Q: The target is the chromosome partitioning protein ParA from Vibrio.

Target sequence: MQSLFQSKPRPSPAATKSNVQSDTVSAQEIEESILKLETALHQDEANFDTQKKLMVEYNKALKIFAKTQGYQHKVDELFIKIDELRNTTRKNF

Starting minibinder sequence: NNKLKSLKKKKKKIMRKMKQNQEFTKEFFEREIEIILKKGKDGDEKEKELKEIDKMYKELQDAIYDAMGELIKNIEKEAEEDDQ

The two are predicted to dock like this:
Amino acid sequence: MQSLFQSKPRPSPAATKSNVQSDTVSAQEIEESILKLETALHQDEANFDTQKKLMVEYNKALKIFAKTQGYQHKVDELFIKIDELRNTTRKNF
Amino acid sequence: NNKLKSLKKKKKKIMRKMKQNQEFTKEFFEREIEIILKKGKDGDEKEKELKEIDKMYKELQDAIYDAMGELIKNIEKEAEEDDQ
């Protein structure tokens, strides 16, 4: 009988190694997160909470893409997306 | 010398873009704080929301700083490889 009361312990502390493989997984994960948020923003372009979450994810992605082999070319795309989000957000100010 | 000038231009462009990021996040969070303060909710709820916003802002500033460092490193690495 498995215990369903095992609280999720902290995030895996063993992720202190294998930087190349870990970085690629992080880049893929944040790309997926961005896609979900961009899709949600498309459904409600004025949603302030979604704009806020996207702003955070884009800036996190700048670091991850900059250090992830095979992803550095996507940094310029992120700057464009940040500029676009900034313009969209200013319409609500 | 030409490589040094090109390196300085690339670094300056990145720093300018990251400064624009910092200004954007500051404007965004100042706006959110104004919205929270104008709400008709009680002070305990406002304080909780302001603490969450402060935490998010600090995390974002750290992310921007870290990203700038990584981008600068990439530019310097490319310049060293071009020197052969």

A: All structures and outcomes here are computed predictions, untested by experiment.

Q: What is the verdict on the binder edits Lys17Thr/Asn74Lys: tighter, looser or the same binding?

A: Looser, by prediction, so the starting design remains the parent. In the binder's first helix, Thr17 rests against target Phe79, as lysine did. In the second, Lys74 hydrogen-bonds to the backbone of target Gln72, whereas asparagine bonded to that of Ala66. Neither edit can be blamed alone.

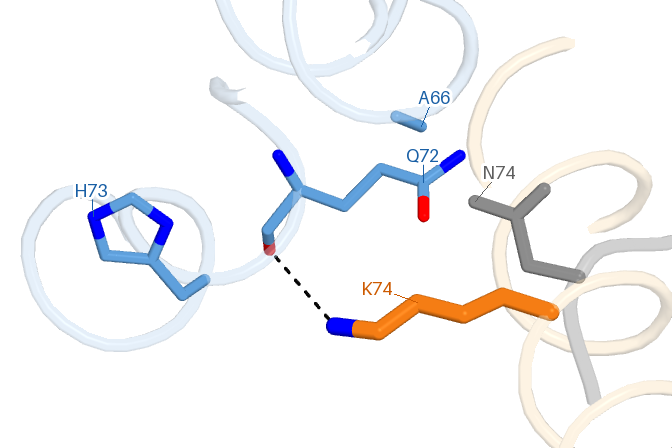
Asn74Lys is shown near target Ala66, Gln72 and His73, with the old side chain gray, the new one orange and target residues blue. Each close-up shows one of several predicted models, with close polar atoms joined by dashes; some don't hold up in repeat predictions, and the text doesn't count them.

Q: Does the Phe24Tyr variant lose affinity for the target?

A: No, predicted affinity is preserved, and the parent stays. Binder Phe24, in the first helix, lies against target Met55, Leu85, Arg86 and Thr89. Tyrosine gives up Leu85 but hydrogen-bonds to Thr89, plausibly an even trade.

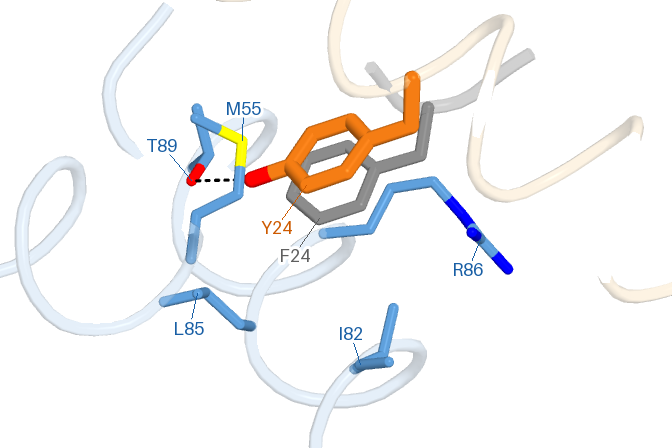
Phe24Tyr is shown with target Met55, Ile82, Leu85, Arg86 and Thr89.

Q: Is the interaction likely to be reinforced by Lys17Ile/Met18Tyr?

A: No, it is predicted to be badly undermined. Ile17 still touches target Phe79, but Tyr18 finds no steady partner where methionine nestled against target Leu62 and Phe79. Binder Asn21 and Phe24 also lose some packing. A rigid ring may fit poorly in place of flexible methionine, though the edits are not separated.

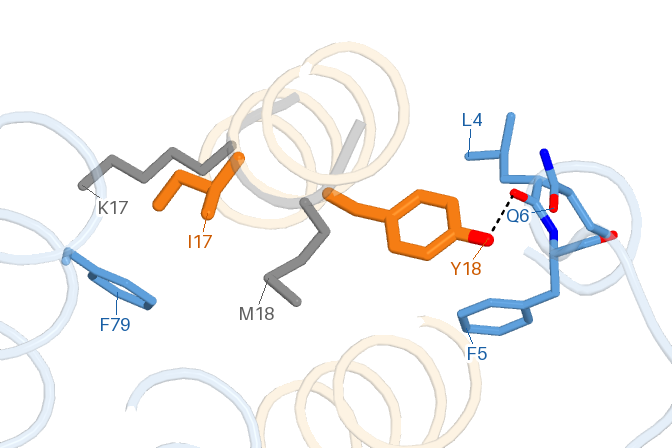
Met18Tyr and Lys17Ile are shown with target Leu4, Phe5, Gln6 and Phe79, the old binder laid onto the new pose.

Q: True or false: Asn21His/Phe24Leu binds less tightly than the parent.

A: True, and the predicted loss is large. His21 keeps asparagine's hydrogen bond to target Asn59 and adds packing on Leu62 and Phe79. Leu24, however, reaches only Arg86 of the ring's former partners, and binder Thr25 and Leu60 leave target Met55. Either edit could contribute to loosening this hydrophobic core.

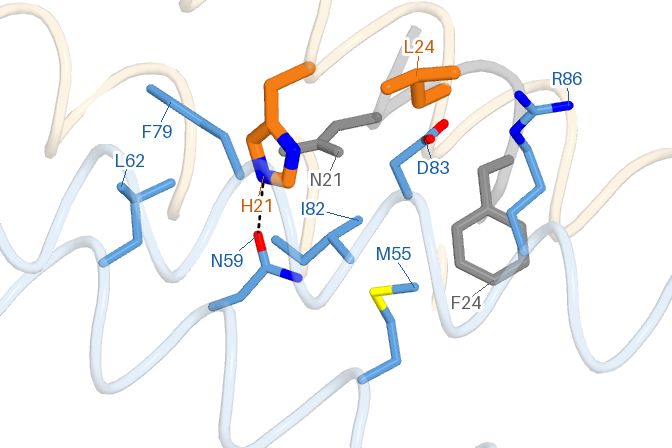
Asn21His and Phe24Leu are shown with target residues including Met55, Asn59, Ile82 and Arg86.

Q: Gain, loss or no change from Lys55Arg/Glu70Ile?

A: A predicted gain, and this becomes the parent. Both edits lie in the second helix, where binder position 55 has no steady target contact before or after. Glu70 leaned on target Lys67, and isoleucine covers Ala66 too. Nonpolar packing on alanine and lysine's hydrocarbon stem may help, though Arg55 could also contribute.

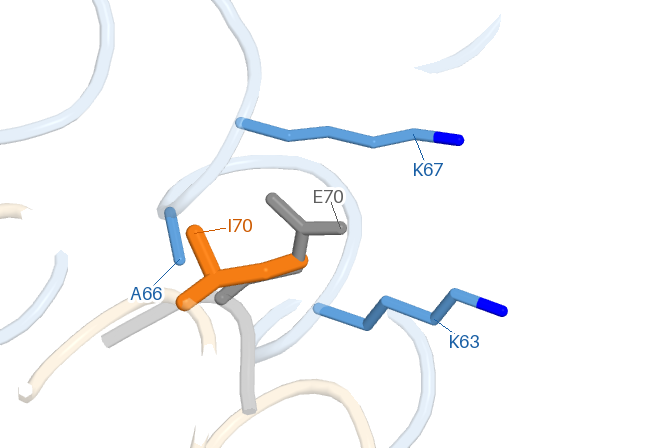
Glu70Ile is shown with target Lys63, Ala66 and Lys67.

Q: Would Glu32Gln/Leu71Met bind better or worse than the parent?

A: Worse, in the model. Binder Glu32 packs against target Phe48 and forms a salt bridge with Lys52, while neutral glutamine only grazes them. Binder Phe28 also loses Phe48. Met71 keeps leucine's contacts with target Ala66, Val75 and Phe79 and adds Leu62. The missing charge pair is a plausible cause, but is not isolated.

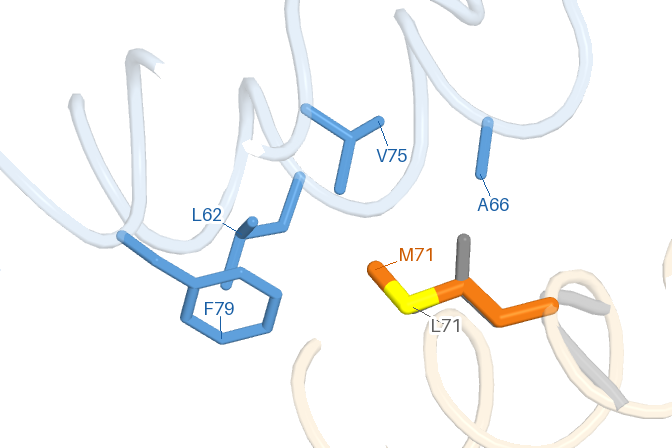
Leu71Met is shown with target Leu62, Ala66, Val75 and Phe79, the old binder laid onto the new pose.

Q: Tighter, looser or the same with Ala63Asp/Ile70Trp?

A: Tighter, as predicted, and both edits are carried forward. Binder Ala63 hardly reached the target, but aspartate forms a salt bridge with target Lys63, taking over from binder Asp66. Trp70 offers a broader surface to the same target Ala66 and Lys67. Either change could account for the gain.

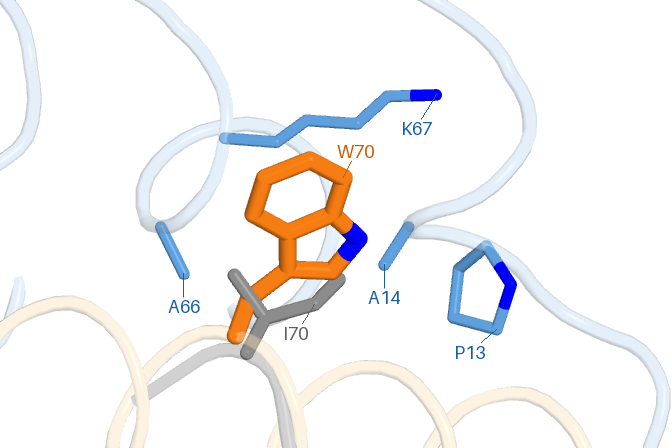
Ile70Trp is shown with target Pro13, Ala14, Ala66 and Lys67, the old binder laid onto the new pose.

Q: Does Asn21Gln cost affinity?

A: Yes, predicted affinity falls. Glutamine retains the hydrogen bond to target Asn59 and the contact with Ile82. Elsewhere, binder Leu60 regains target Val56 while Leu71 loses Phe79. The extra methylene may nudge the helices out of their best fit.

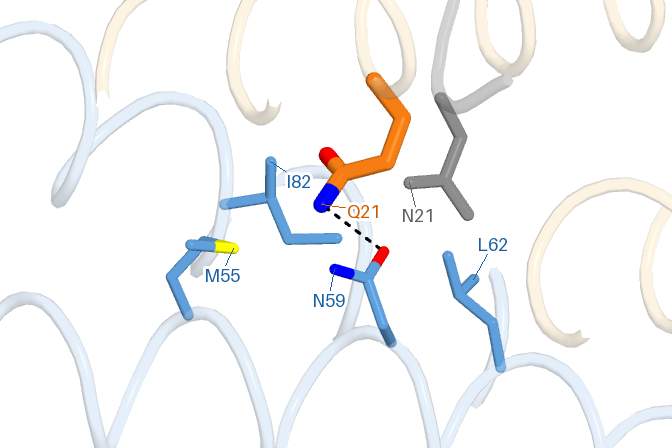
Asn21Gln is shown with target Met55, Asn59, Leu62 and Ile82.

Q: Is Lys10Arg likely to strengthen the interaction?

A: No, it is likely left as is, and the parent stays. This first-helix position keeps its positive charge, and neither side chain steadily touches the target.

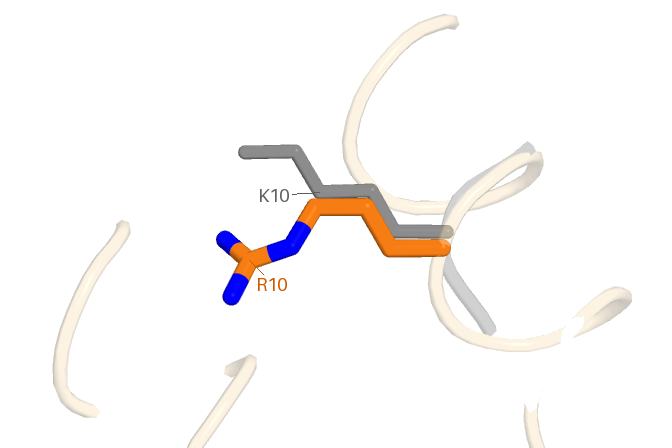
Lys10Arg is shown, with no target residue close enough to be drawn.

Q: True or false: Ile35Leu/Asn74Gly binds less tightly than the parent.

A: False; modelled binding is roughly equal, and neither edit is kept. Leu35 meets target Phe48 as isoleucine did. Gly74 gives up the hydrogen bond to the backbone of target Ala66, suggesting that this bond is worth little.

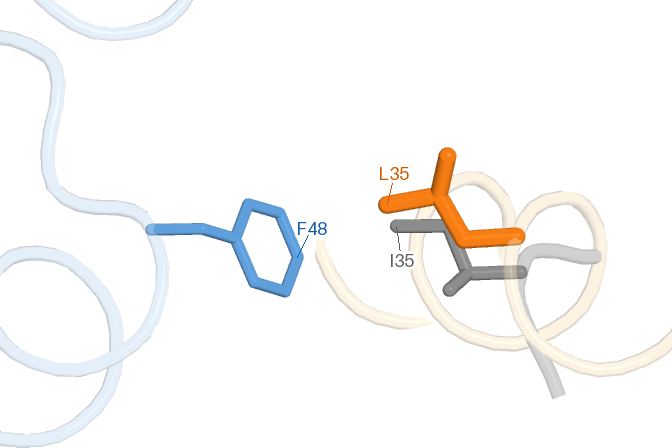
Ile35Leu is shown with target Phe48.

Q: Does Lys17Glu/Gln22Leu bring a gain, a loss or no change?

A: No predicted change, so the parent stands. Glu17 still lies against target Phe79, and binder position 22 has no steady partner either way. Binder Lys13 gains a salt bridge with target Asp76 while Leu71 loses Phe79, and these shifts may offset each other.

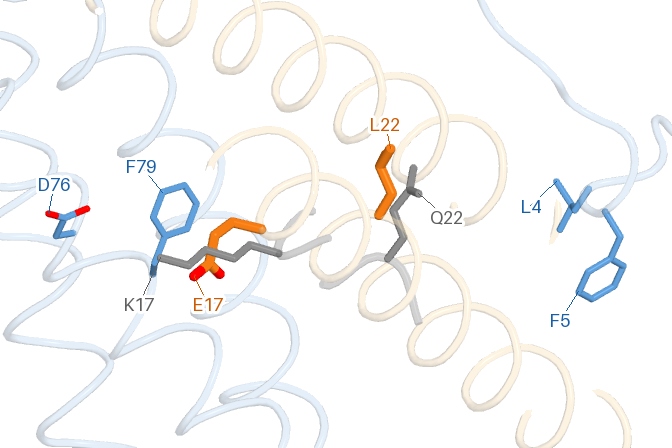
Lys17Glu and Gln22Leu are shown with target Leu4, Phe5, Asp76 and Phe79.

Q: Would Gln22Gly/Glu32Met fare better or worse than the parent?

A: Its predicted binding is worse. Met32 packs against target Phe48 and Lys52 but cannot form the salt bridge. Position 22 stays free of steady contacts, though glycine can destabilize a helix. Binder Phe24 loses target Met55, Ile82 and Leu85, and new contacts around Phe79 and Asp76 apparently do not compensate. Either edit may be responsible.

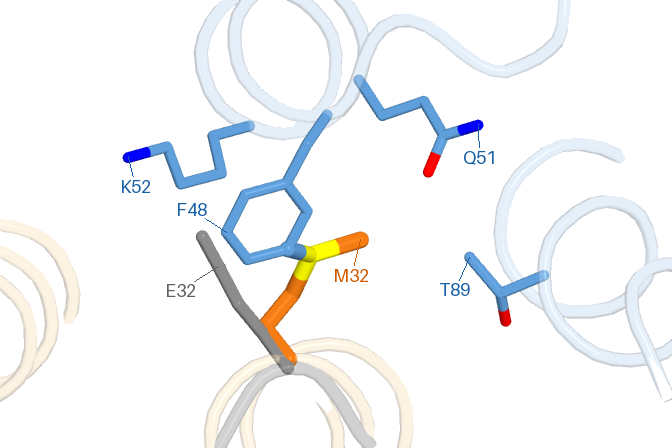
Glu32Met is shown with target Phe48, Gln51, Lys52 and Thr89, the old binder laid onto the new pose.

Q: What is the verdict on Glu23Trp/Asn74Ser?

A: The same predicted binding, so neither is adopted. Binder Trp23 finds no steady partner, like the glutamate before it. Ser74 drops the bond to target Ala66 and merely brushes Gln72, again suggesting that the bond is dispensable.

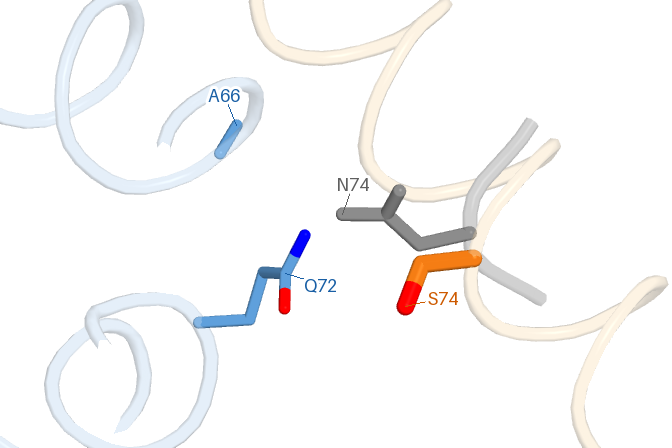
Asn74Ser is shown with target Ala66 and Gln72.

Q: Does Asn74Lys on its own lose affinity?

A: No, computed affinity holds, and the parent stays. Lysine exchanges the bond to target Ala66 for packing against Gln72. This points to Lys17Thr as the costly edit in the first variant, although the parent has changed since then.

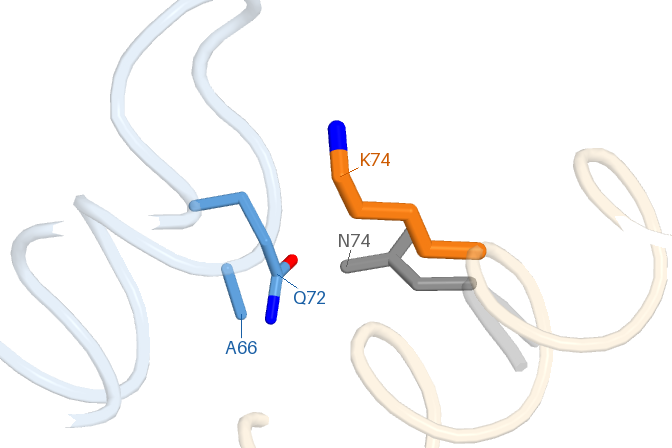
Asn74Lys is shown with target Ala66 and Gln72.

Q: Is the interaction likely to be reinforced by Phe24His/Lys26Leu?

A: No, the prediction is far weaker binding. His24 touches and hydrogen-bonds to target Arg86, but abandons Met55, Ile82, Leu85 and Thr89. Binder position 26 has no steady contact in either form. A smaller, polar ring probably suits this largely nonpolar patch poorly, though Leu26 is not ruled out.

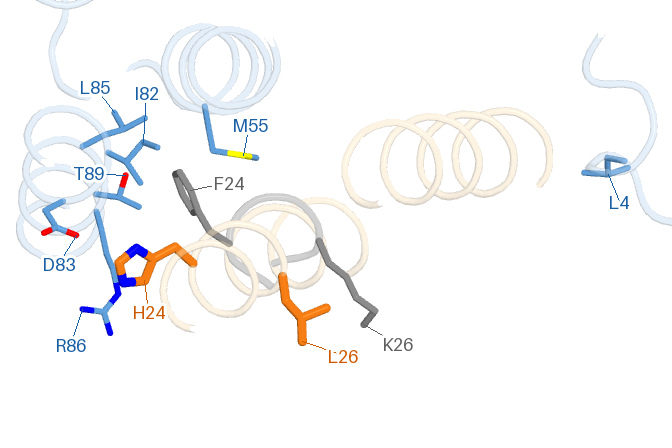
Phe24His and Lys26Leu are shown with target residues including Met55, Ile82, Leu85, Arg86 and Thr89.

Q: True or false: Gln20Asn binds less tightly than the parent.

A: False; it is predicted to bind more tightly and becomes the parent. Both amides only skim target Arg86, so direct contacts do not explain the gain. Salt bridges appear from binder Lys17 to target Asp76 and from binder Glu27 to Arg86, perhaps through a small shift in the first helix.

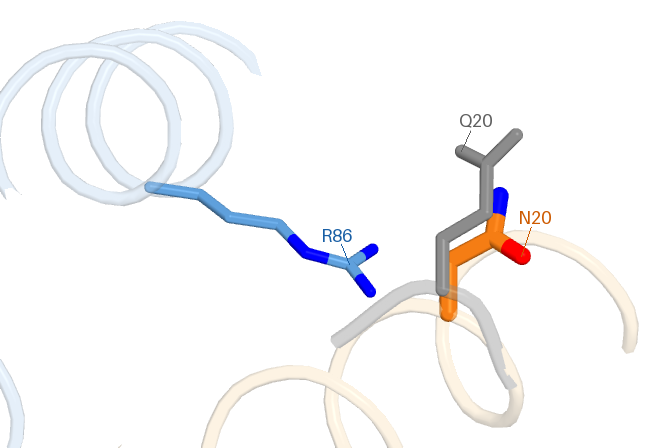
Gln20Asn is shown with target Arg86.

Q: Gain, loss or no change from Phe24Leu/Leu71Met?

A: A predicted loss. Leu24 keeps target Met55 and Arg86 but misses Ile82, Leu85 and Thr89, while Met71 again adds target Leu62. Lost ring packing fits the earlier results at position 24, but Met71 has also appeared only in a weaker variant, so the blame remains uncertain.

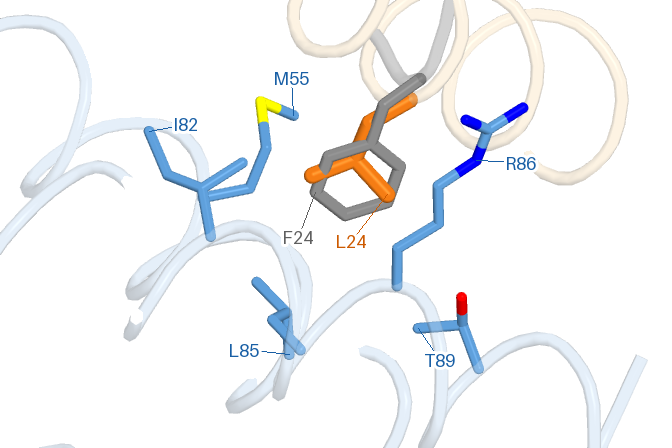
Phe24Leu is shown with target Met55, Ile82, Leu85, Arg86 and Thr89.

Q: Would Lys17Phe/Phe29His bind better or worse than the parent?

A: Worse, by prediction. Phe17 lies against target Phe79 and Ile82 but forfeits the salt bridge to Asp76. His29 loses phenylalanine's hold on target Met55, and the pairing of binder Glu27 with target Arg86 also goes. Either edit could explain the decline.

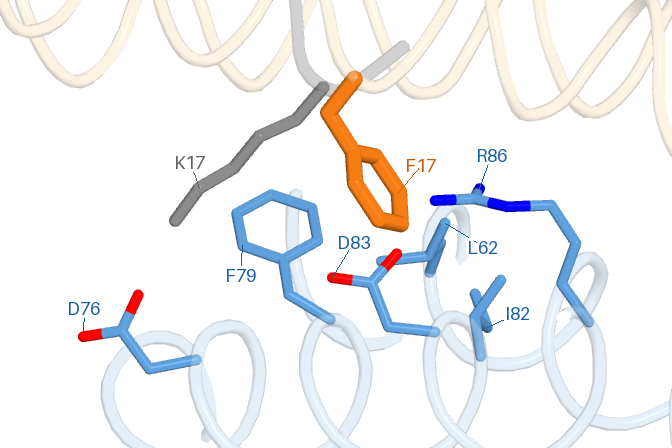
Lys17Phe is shown with target residues including Asp76, Phe79 and Ile82.

Q: Which design is best overall?

A: The one carrying Gln20Asn/Lys55Arg/Ala63Asp/Glu70Trp, which is predicted to bind far better than the start.

Its sequence is: NNKLKSLKKKKKKIMRKMKNNQEFTKEFFEREIEIILKKGKDGDEKEKELKEIDRMYKELQDDIYDAMGWLIKNIEKEAEEDDQ

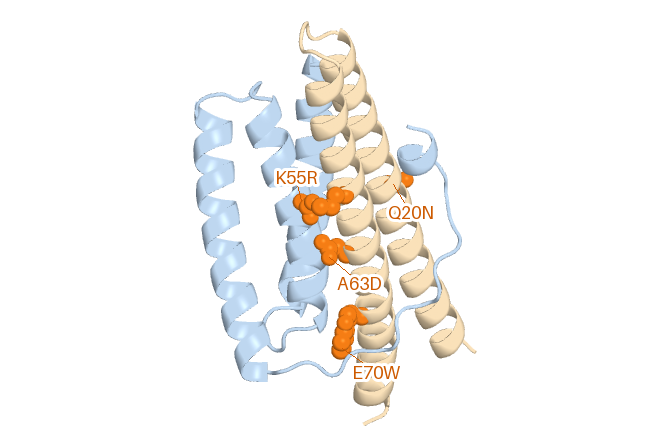
The final complex is shown with the target pale blue, the binder pale orange and the side chains that differ from the start as orange spheres.

Q: What does this target want from a binder?

A: The predictions favor a hydrophobic core along the target's helices. Binder position 24 does best with phenylalanine or tyrosine, facing target Met55, Arg86 and Thr89, and binder Phe28 and Phe29 also cover Met55. Binder Met18 and Leu71 supply aliphatic packing around target Phe79, while compact Asn21 bonds to target Asn59. At binder position 70, both gains came with a larger nonpolar surface against target Ala66 and Lys67.

Around that core, the predictions favor complementary charges: binder Glu32 with target Lys52, Asp63 with Lys63, Glu27 with Arg86 and Arg90, and Lys17 with Asp76, although a variant with Glu17 held level. Asparagine is preferred to glutamine at binder position 20, while positions 10 and 74 tolerate the changes tried.

The clearest single edit to avoid is lengthening Asn21 to glutamine. On the evidence of paired edits, the predictions also disfavor leucine or histidine at binder position 24, tyrosine at 18, histidine at 29 and removing the negative charge at 32.